Interviewer: The target is the NAD(P)H-dependent FMN-containing oxidoreductase YwqN from Bacteroidota.

Target sequence: MSNSVIIVGSSRKNGNTARIAETIAKQYKMDVIDLSDYQFSYYDYENKNKTDDFLPLMKQIIKKYDTLLFATPIYWYNMSGIMKVFFDRFSDLIRIEKDLGRQLRQKKMAVISNSHDLEKDLDYNFYIPFQKSAAYLGIQYLGNKHINADDPKELNDIELAFL

Starting antibody Fv, numbered sequentially along each chain: VH: EVKLLESGGGLVKPGGSLKLSCTASGIDLYMAAASWVRQIPEKRLEWVASIRITGAIHYPDSVAGRFTISRDNVRNILYLQMSSLRSEDTALYYCARTRKLKYWGQGTLVTVSS VL: DIVMTQAAFSNPVTLGTSASISCRSTKSVDIDDPDDDLYWYLQKPGQSPQLLIYQISNRASGVPNRFSSSGSGTDFTLRISRVEAEDVGVYYCAQRDNNPYTFGGGTKLEIK

Modelled complex:
Amino acid sequence: MSNSVIIVGSSRKNGNTARIAETIAKQYKMDVIDLSDYQFSYYDYENKNKTDDFLPLMKQIIKKYDTLLFATPIYWYNMSGIMKVFFDRFSDLIRIEKDLGRQLRQKKMAVISNSHDLEKDLDYNFYIPFQKSAAYLGIQYLGNKHINADDPKELNDIELAFL
Amino acid sequence: EVKLLESGGGLVKPGGSLKLSCTASGIDLYMAAASWVRQIPEKRLEWVASIRITGAIHYPDSVAGRFTISRDNVRNILYLQMSSLRSEDTALYYCARTRKLKYWGQGTLVTVSS
Amino acid sequence: DIVMTQAAFSNPVTLGTSASISCRSTKSVDIDDPDDDLYWYLQKPGQSPQLLIYQISNRASGVPNRFSSSGSGTDFTLRISRVEAEDVGVYYCAQRDNNPYTFGGGTKLEIK
């Protein structure tokens, strides 16, 4: 997948999500962007942080890739804090960088989640915020995959049916 | 594979200048932070310059005003222009990529000696 | 100014046993601050440094699970269970406080 990227929002306590993302990237020949390599803060209603890393990073993502895989652990039934901040900052693309934000239309996205839980035991509502965000931004939602990072069999050959 | 290759090191007298280059493949220079880190022989590592994806540049006080980091995004080359060199700048200079310094080159040796 | 302190040598260890390497910082690492981070690197003989740990306890890709790291505030420990011959080298801790990085002096791991 030459025009695909995995955007990693890892917990600062463990790197299971990053390891899963590297495995998928090797199998599917995707690029990896780890959000922990960037400096961006909470959404600011007065846009006082518009010169941090968020907008330059999004500009490059939008320019280079047509398919965005969001990789996040599940914590308290939700995405990681850094992934949540990243998604909240999409408000910059609606309010101040509107032309850049419109370029997200016709892009594709998917979600890769991981936890200690088996996929059959997940609350599927976890994915609804991603699905609603995609619909609002005009992004095609391809699907989701959950990985139990404790099971070596799940780490050796990761099938992404939505690709 | 990400590969980084430093060049431009050599012997220079105190007060002299030298320009280091780092070529990269497998990673685009503008997609992540890039840094120069030096290692004094048999001693510790010392960070000497970084440039962020925004273009923002940072130096420690020990080299500020003497060293300049720059990049050529088209050629995928990171540079370190060093001037007013001192004997304490003698080190093996590494190019490193991402903010967590995930990728390192092999280093290029700078020797500042009378 | 931040100082990262490590002992220059570990206690020599027997292959297959555990080793611990300590690091102390003069400035606290706040795990919840995205501008603040703690790293561990290994430099094997004749090689460039390689990233082992970031964000205090996250193993980098390809790093065996026998490496672990813990700590908070100003005190951090890298632990290597079942030490192998290829673990020989110098271990550096480093703190990034916003933009500058500060490295410890390195701890050489020795095998008996």

All structures and binding changes here are computed predictions, not measurements.

What does light P34S, in CDR-L1, do?

Designer: It scores far below the starting design and is dropped. The proline only grazes the target's R12, and with serine the model finds no reliable way to dock the antibody. So faint a contact hardly explains that; perhaps the rigid proline ring holds this loop in shape.

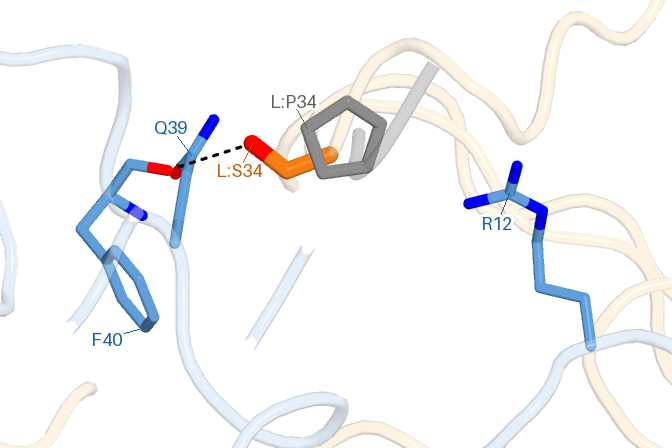
Light P34S near target R12, Q39 and F40, with the old side chain gray, the new one orange and target residues blue. Dashes in these pictures mark polar contacts in a single prediction; the description keeps to bonds found in a majority of the models.

Interviewer: What about heavy I53V/R99L?

Designer: The calculation strongly disfavors it, so the starting design stays. Heavy I53, in CDR-H2, nestles against target Y38, D53, P56 and L57, while heavy R99, in CDR-H3, hydrogen-bonds to target D37 and Q39. The variant has no trustworthy placement. Valine offers less nonpolar surface and leucine's side chain cannot hydrogen-bond, so either could be responsible.

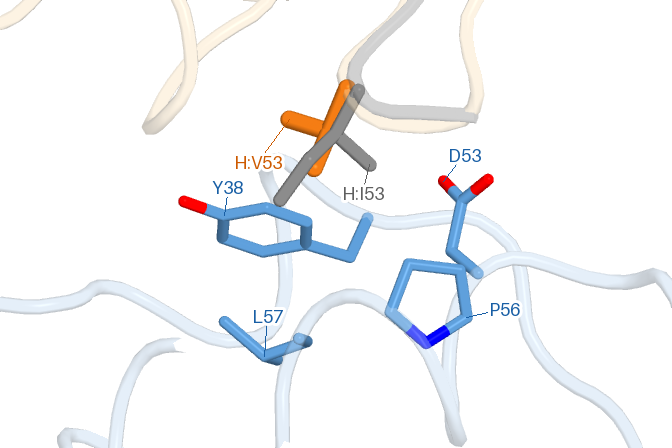
Heavy I53V, laid onto the earlier design's pose, with target Y38, D53, P56 and L57.

Interviewer: How does heavy K102E with light P100S fare?

Designer: It is expected to be a stronger binder and becomes the running best. The contacts don't explain why. Heavy K102 forms a salt bridge with target E22, whereas the glutamate loses that and sits near the similarly negative target D37. Light position 100, in CDR-L3, makes no consistent contact as proline or serine. Neither edit can be credited alone.

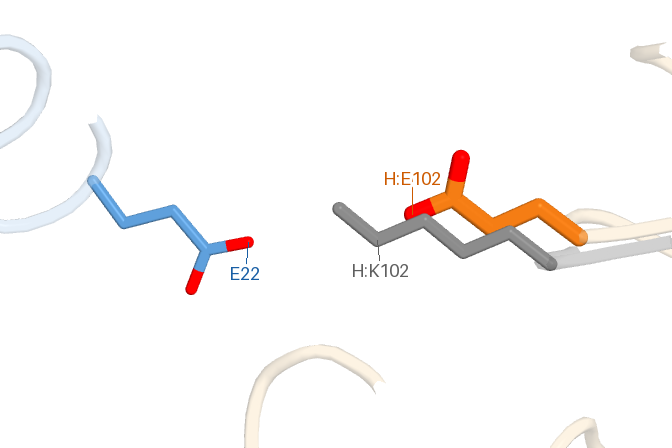
Heavy K102E with target E22.

Interviewer: And light Q55N/N98T?

Designer: The modelled interaction gets stronger, and both edits carry forward. In CDR-L2, light Q55 simply rests against target R12; the shorter asparagine also hydrogen-bonds to its backbone and side chain. Light position 98 just brushes target Q39 either way.

Nearby, light D33 and N58 gain hydrogen bonds to the R12 backbone, and light D32 gains a salt bridge with target K13. Heavy K100 loses its salt bridge to target D34 and a backbone hydrogen bond to target D37. A better fit around the R12 loop plausibly outweighs those losses, though the edits are not tested separately.

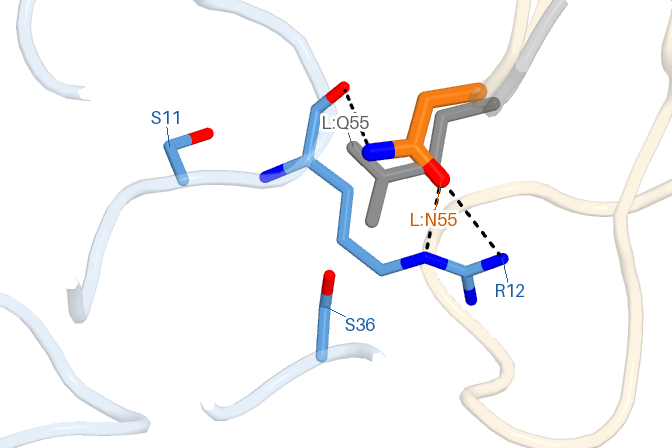
Light Q55N with target S11, R12 and S36.

Interviewer: What happens with heavy R52K, in CDR-H2?

Designer: This design scores below the running best and is set aside. Lysine keeps the hydrogen bond to target Q39 and the salt bridge with target D53, but no longer lies against Q39, and heavy A32 loses touch with target Y38. Arginine's broad, flat tip apparently supplies a fit that charge alone does not.

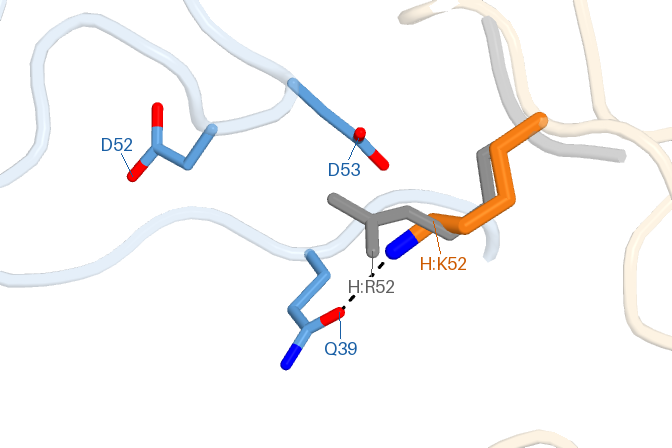
Heavy R52K with target Q39, D52 and D53.

Interviewer: What comes of heavy I53Y/R99H?

Designer: A much weaker binder is predicted, so neither edit is kept. No dependable complex emerges. Tyrosine may be too bulky for the isoleucine's spot beside target P56 and L57. Histidine, shorter than arginine and mostly uncharged, may fail to reproduce heavy R99's contact with target D37 and its hydrogen bond to the Y38 backbone.

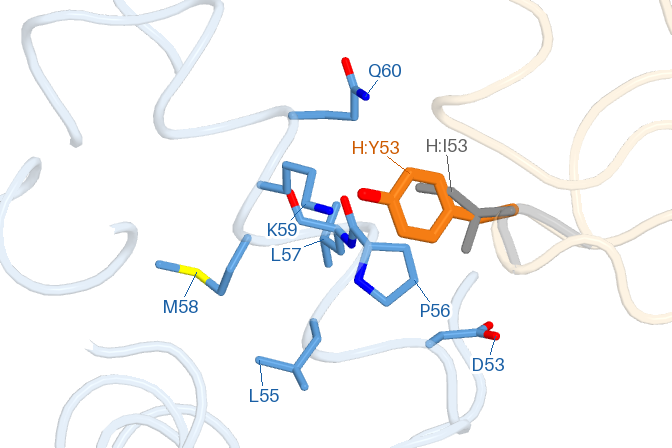
Heavy I53Y, laid onto the earlier design's pose, with target D53, P56, L57 and Q60.

Interviewer: And heavy Y30W/A32K, in CDR-H1?

Designer: It falls far below the running best and is discarded. Heavy Y30 leans on target Q60 and heavy A32 on target Y38, but the variant's binding position is too uncertain to read. Both replacements are larger. A long, charged lysine might crowd the spot where a methyl group meets Y38, though tryptophan could also be the cause.

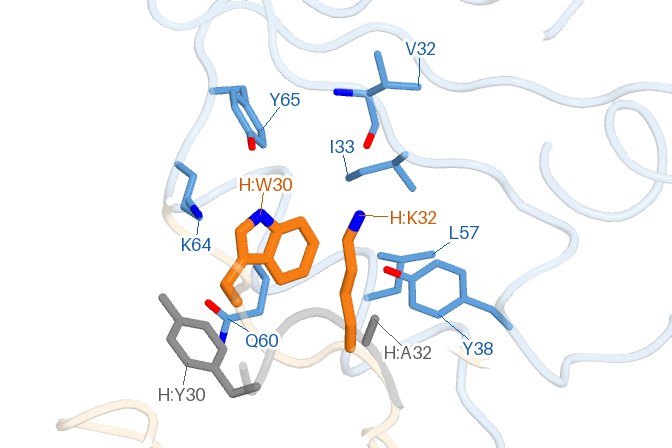
Heavy Y30W/A32K, laid onto the earlier design's pose, with target Y38, L57, Q60 and K64.

Interviewer: How about heavy I53Y with light D37Y?

Designer: This pair is heavily disfavored by the calculation and goes no further. Again the model cannot place the antibody with confidence. Besides putting a large ring in the isoleucine's niche, the design removes the negative charge through which light D37 pairs with target R12. Either change could account for the drop.

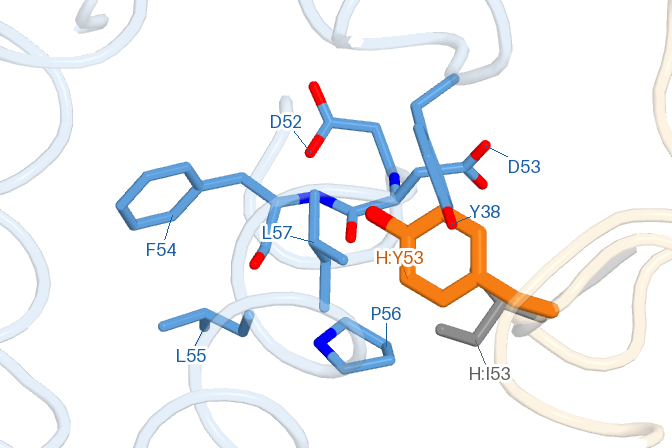
Heavy I53Y, laid onto the earlier design's pose, with target Y38, D53, P56 and L57.

Interviewer: What does heavy Y30K do?

Designer: It scores about level with the running best, which stays. Lysine lies against target Q60 as tyrosine does, but brings a positive charge near target K63. Meanwhile, heavy T98 gains a hydrogen bond and close contact with target D37, and heavy K100 regains its salt bridge to target D34. These effects may cancel, and an aromatic ring seems dispensable here.

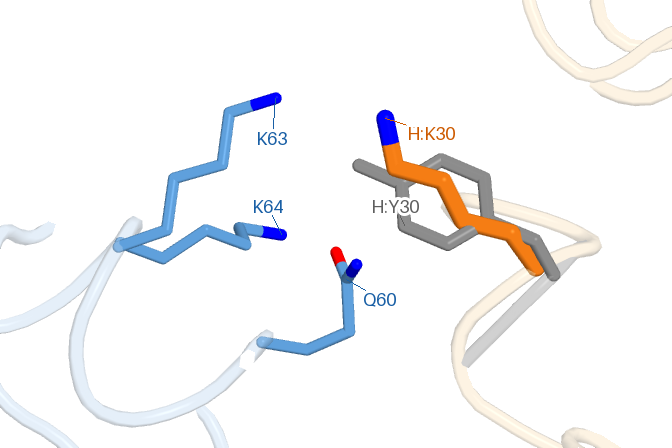
Heavy Y30K with target Q60, K63 and K64.

Interviewer: And light R59K, in CDR-L2?

Designer: The modelled interaction is essentially unchanged, so arginine is retained. It sits near target R19, another positive residue, while lysine has no regular partner on the target. Any relief from repulsion may be offset by light S61 losing its hydrogen bond to target E22.

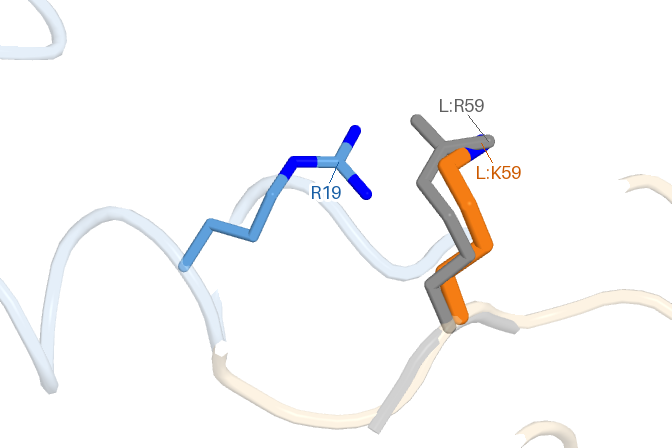
Light R59K with target R19.

Interviewer: What about heavy I53L with light I31V?

Designer: The design is expected to be a far weaker binder and is not kept. Leucine still touches target Y38, P56 and L57, but not D53. In CDR-L1, valine keeps the backbone hydrogen bond to target R12 and the contact with K13, yet no longer presses against R12. Light D33 and N55 each lose a hydrogen bond to R12 too. Exact shape seems to matter, since both edits preserve nonpolar character, but their shares of the loss are unknown.

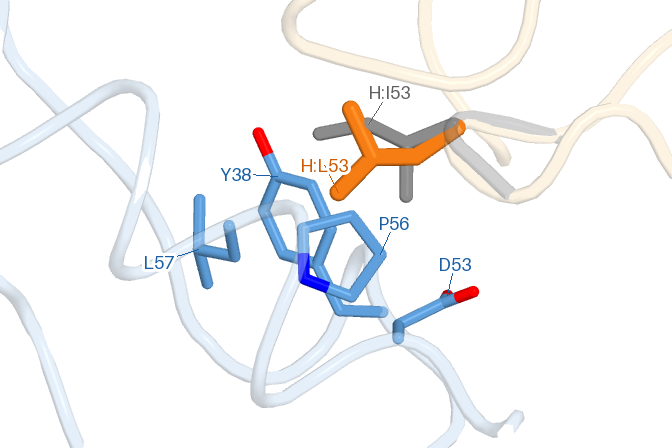
Heavy I53L with target Y38, D53, P56 and L57.

Interviewer: How does heavy T54S, in CDR-H2, turn out?

Designer: The calculation favors it, making it the new running best. Threonine rests against target D52 and D53, whereas serine hydrogen-bonds to D53. Removing the methyl group probably lets the hydroxyl turn toward the aspartate, a good partner on this acidic stretch.

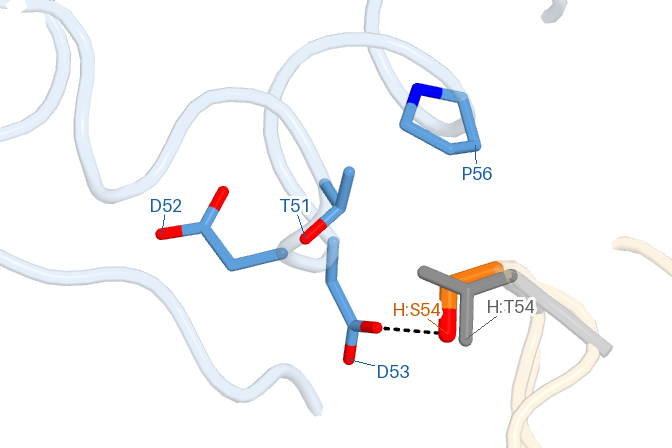
Heavy T54S with target T51, D52, D53 and P56.

Interviewer: And heavy M31I/S54N?

Designer: Predicted binding barely moves, and the running best stands. Isoleucine preserves heavy M31's backbone hydrogen bond to target Y38 and its contact with Q60, while touching target I33 instead of K64. Asparagine trades the bond to target D53 for one to the T51 backbone and contact with D52. Heavy R99 loses its bond to the Y38 backbone. Overall, it looks like an even exchange.

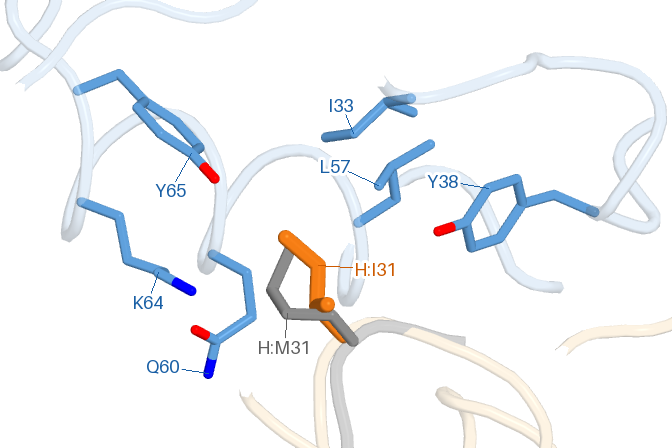
Heavy M31I with target I33, Y38, Q60 and K64.

Interviewer: What happens with heavy M31F/K100G?

Designer: The modelled interaction gets much weaker, and the design is dropped. No credible docking is found. A rigid phenylalanine may not fit where methionine lies against target Q60 and K64. Glycine removes heavy K100's salt bridge to target D37 and could loosen CDR-H3. The two effects cannot be separated.

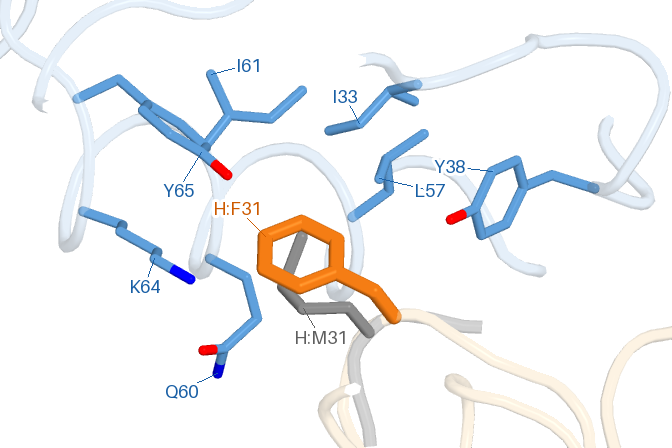
Heavy M31F with target I33, Y38, Q60 and K64.

Interviewer: How about light S61D?

Designer: It scores much the same as the running best and is not adopted. Serine hydrogen-bonds to target E22. Aspartate touches that glutamate, bringing negative charges together, but also forms a salt bridge with target K26. Attraction and repulsion may roughly balance.

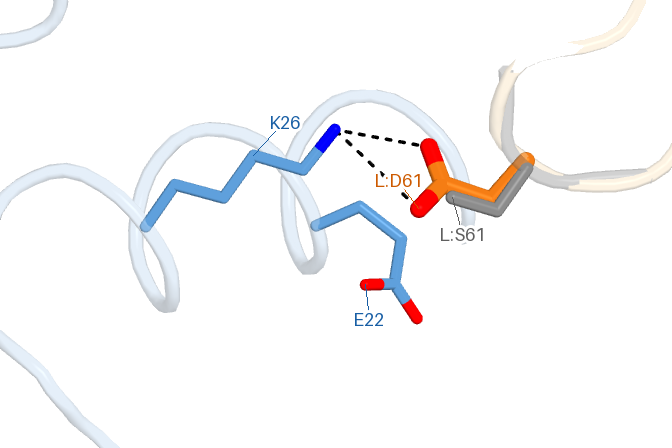
Light S61D with target E22 and K26.

Interviewer: And light D36N, in CDR-L1?

Designer: The calculation shows no clear preference, so aspartate stays. Both residues make a backbone hydrogen bond to target R12, which suggests the charge is not essential here. Light N55 loses its hydrogen bonds to R12 without an evident penalty, a caution against crediting those bonds alone for the earlier gain.

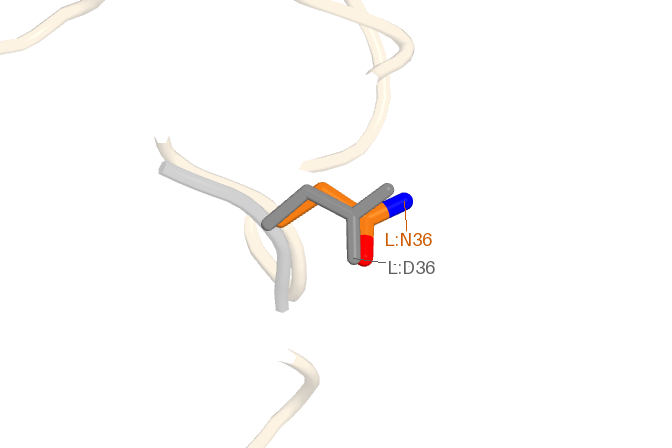
Light D36N, with no target residue close enough to be drawn.

Interviewer: Which design is best overall?

Designer: The one carrying heavy T54S/K102E and light Q55N/N98T/P100S. It is expected to be a far stronger binder than the starting design, and its interface is predicted with confidence.

Final sequence: VH: EVKLLESGGGLVKPGGSLKLSCTASGIDLYMAAASWVRQIPEKRLEWVASIRISGAIHYPDSVAGRFTISRDNVRNILYLQMSSLRSEDTALYYCARTRKLEYWGQGTLVTVSS VL: DIVMTQAAFSNPVTLGTSASISCRSTKSVDIDDPDDDLYWYLQKPGQSPQLLIYNISNRASGVPNRFSSSGSGTDFTLRISRVEAEDVGVYYCAQRDTNSYTFGGGTKLEIK

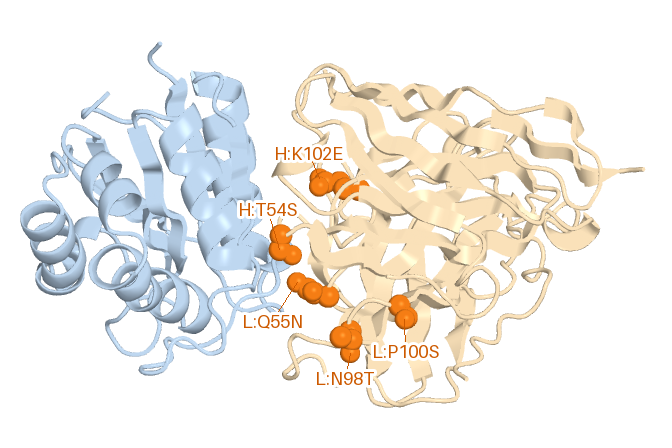
The whole final complex, with the target pale blue, the binder pale orange and side chains that differ from the start as orange spheres.

Interviewer: What does this target want from a binder?

Designer: The predictions favor a light chain that surrounds the target's positive R12–K13 loop: acidic light D32 and D37 for salt bridges, light I31 for nonpolar contact, and light N55 and N58 for hydrogen bonds. Light P34 appears worth preserving despite its faint contact.

On the heavy chain, they favor R52 against target Q39 and D53, a small hydrogen-bonding serine at 54, and positive R99 and K100 beside target D37. Heavy I53 fills the patch around target Y38, P56 and L57, with heavy M31 and a small A32 nearby and heavy D28 pairing with target K64. Every design that replaces heavy I53 scores far lower, although each also carries another edit.

Heavy position 30 and light positions 36, 59 and 61 tolerate some change. The predictions argue against designs that add bulk near target Y38, remove salt-bridge partners for target R12 or D37, or rely on similar side chains being interchangeable in closely fitted spots.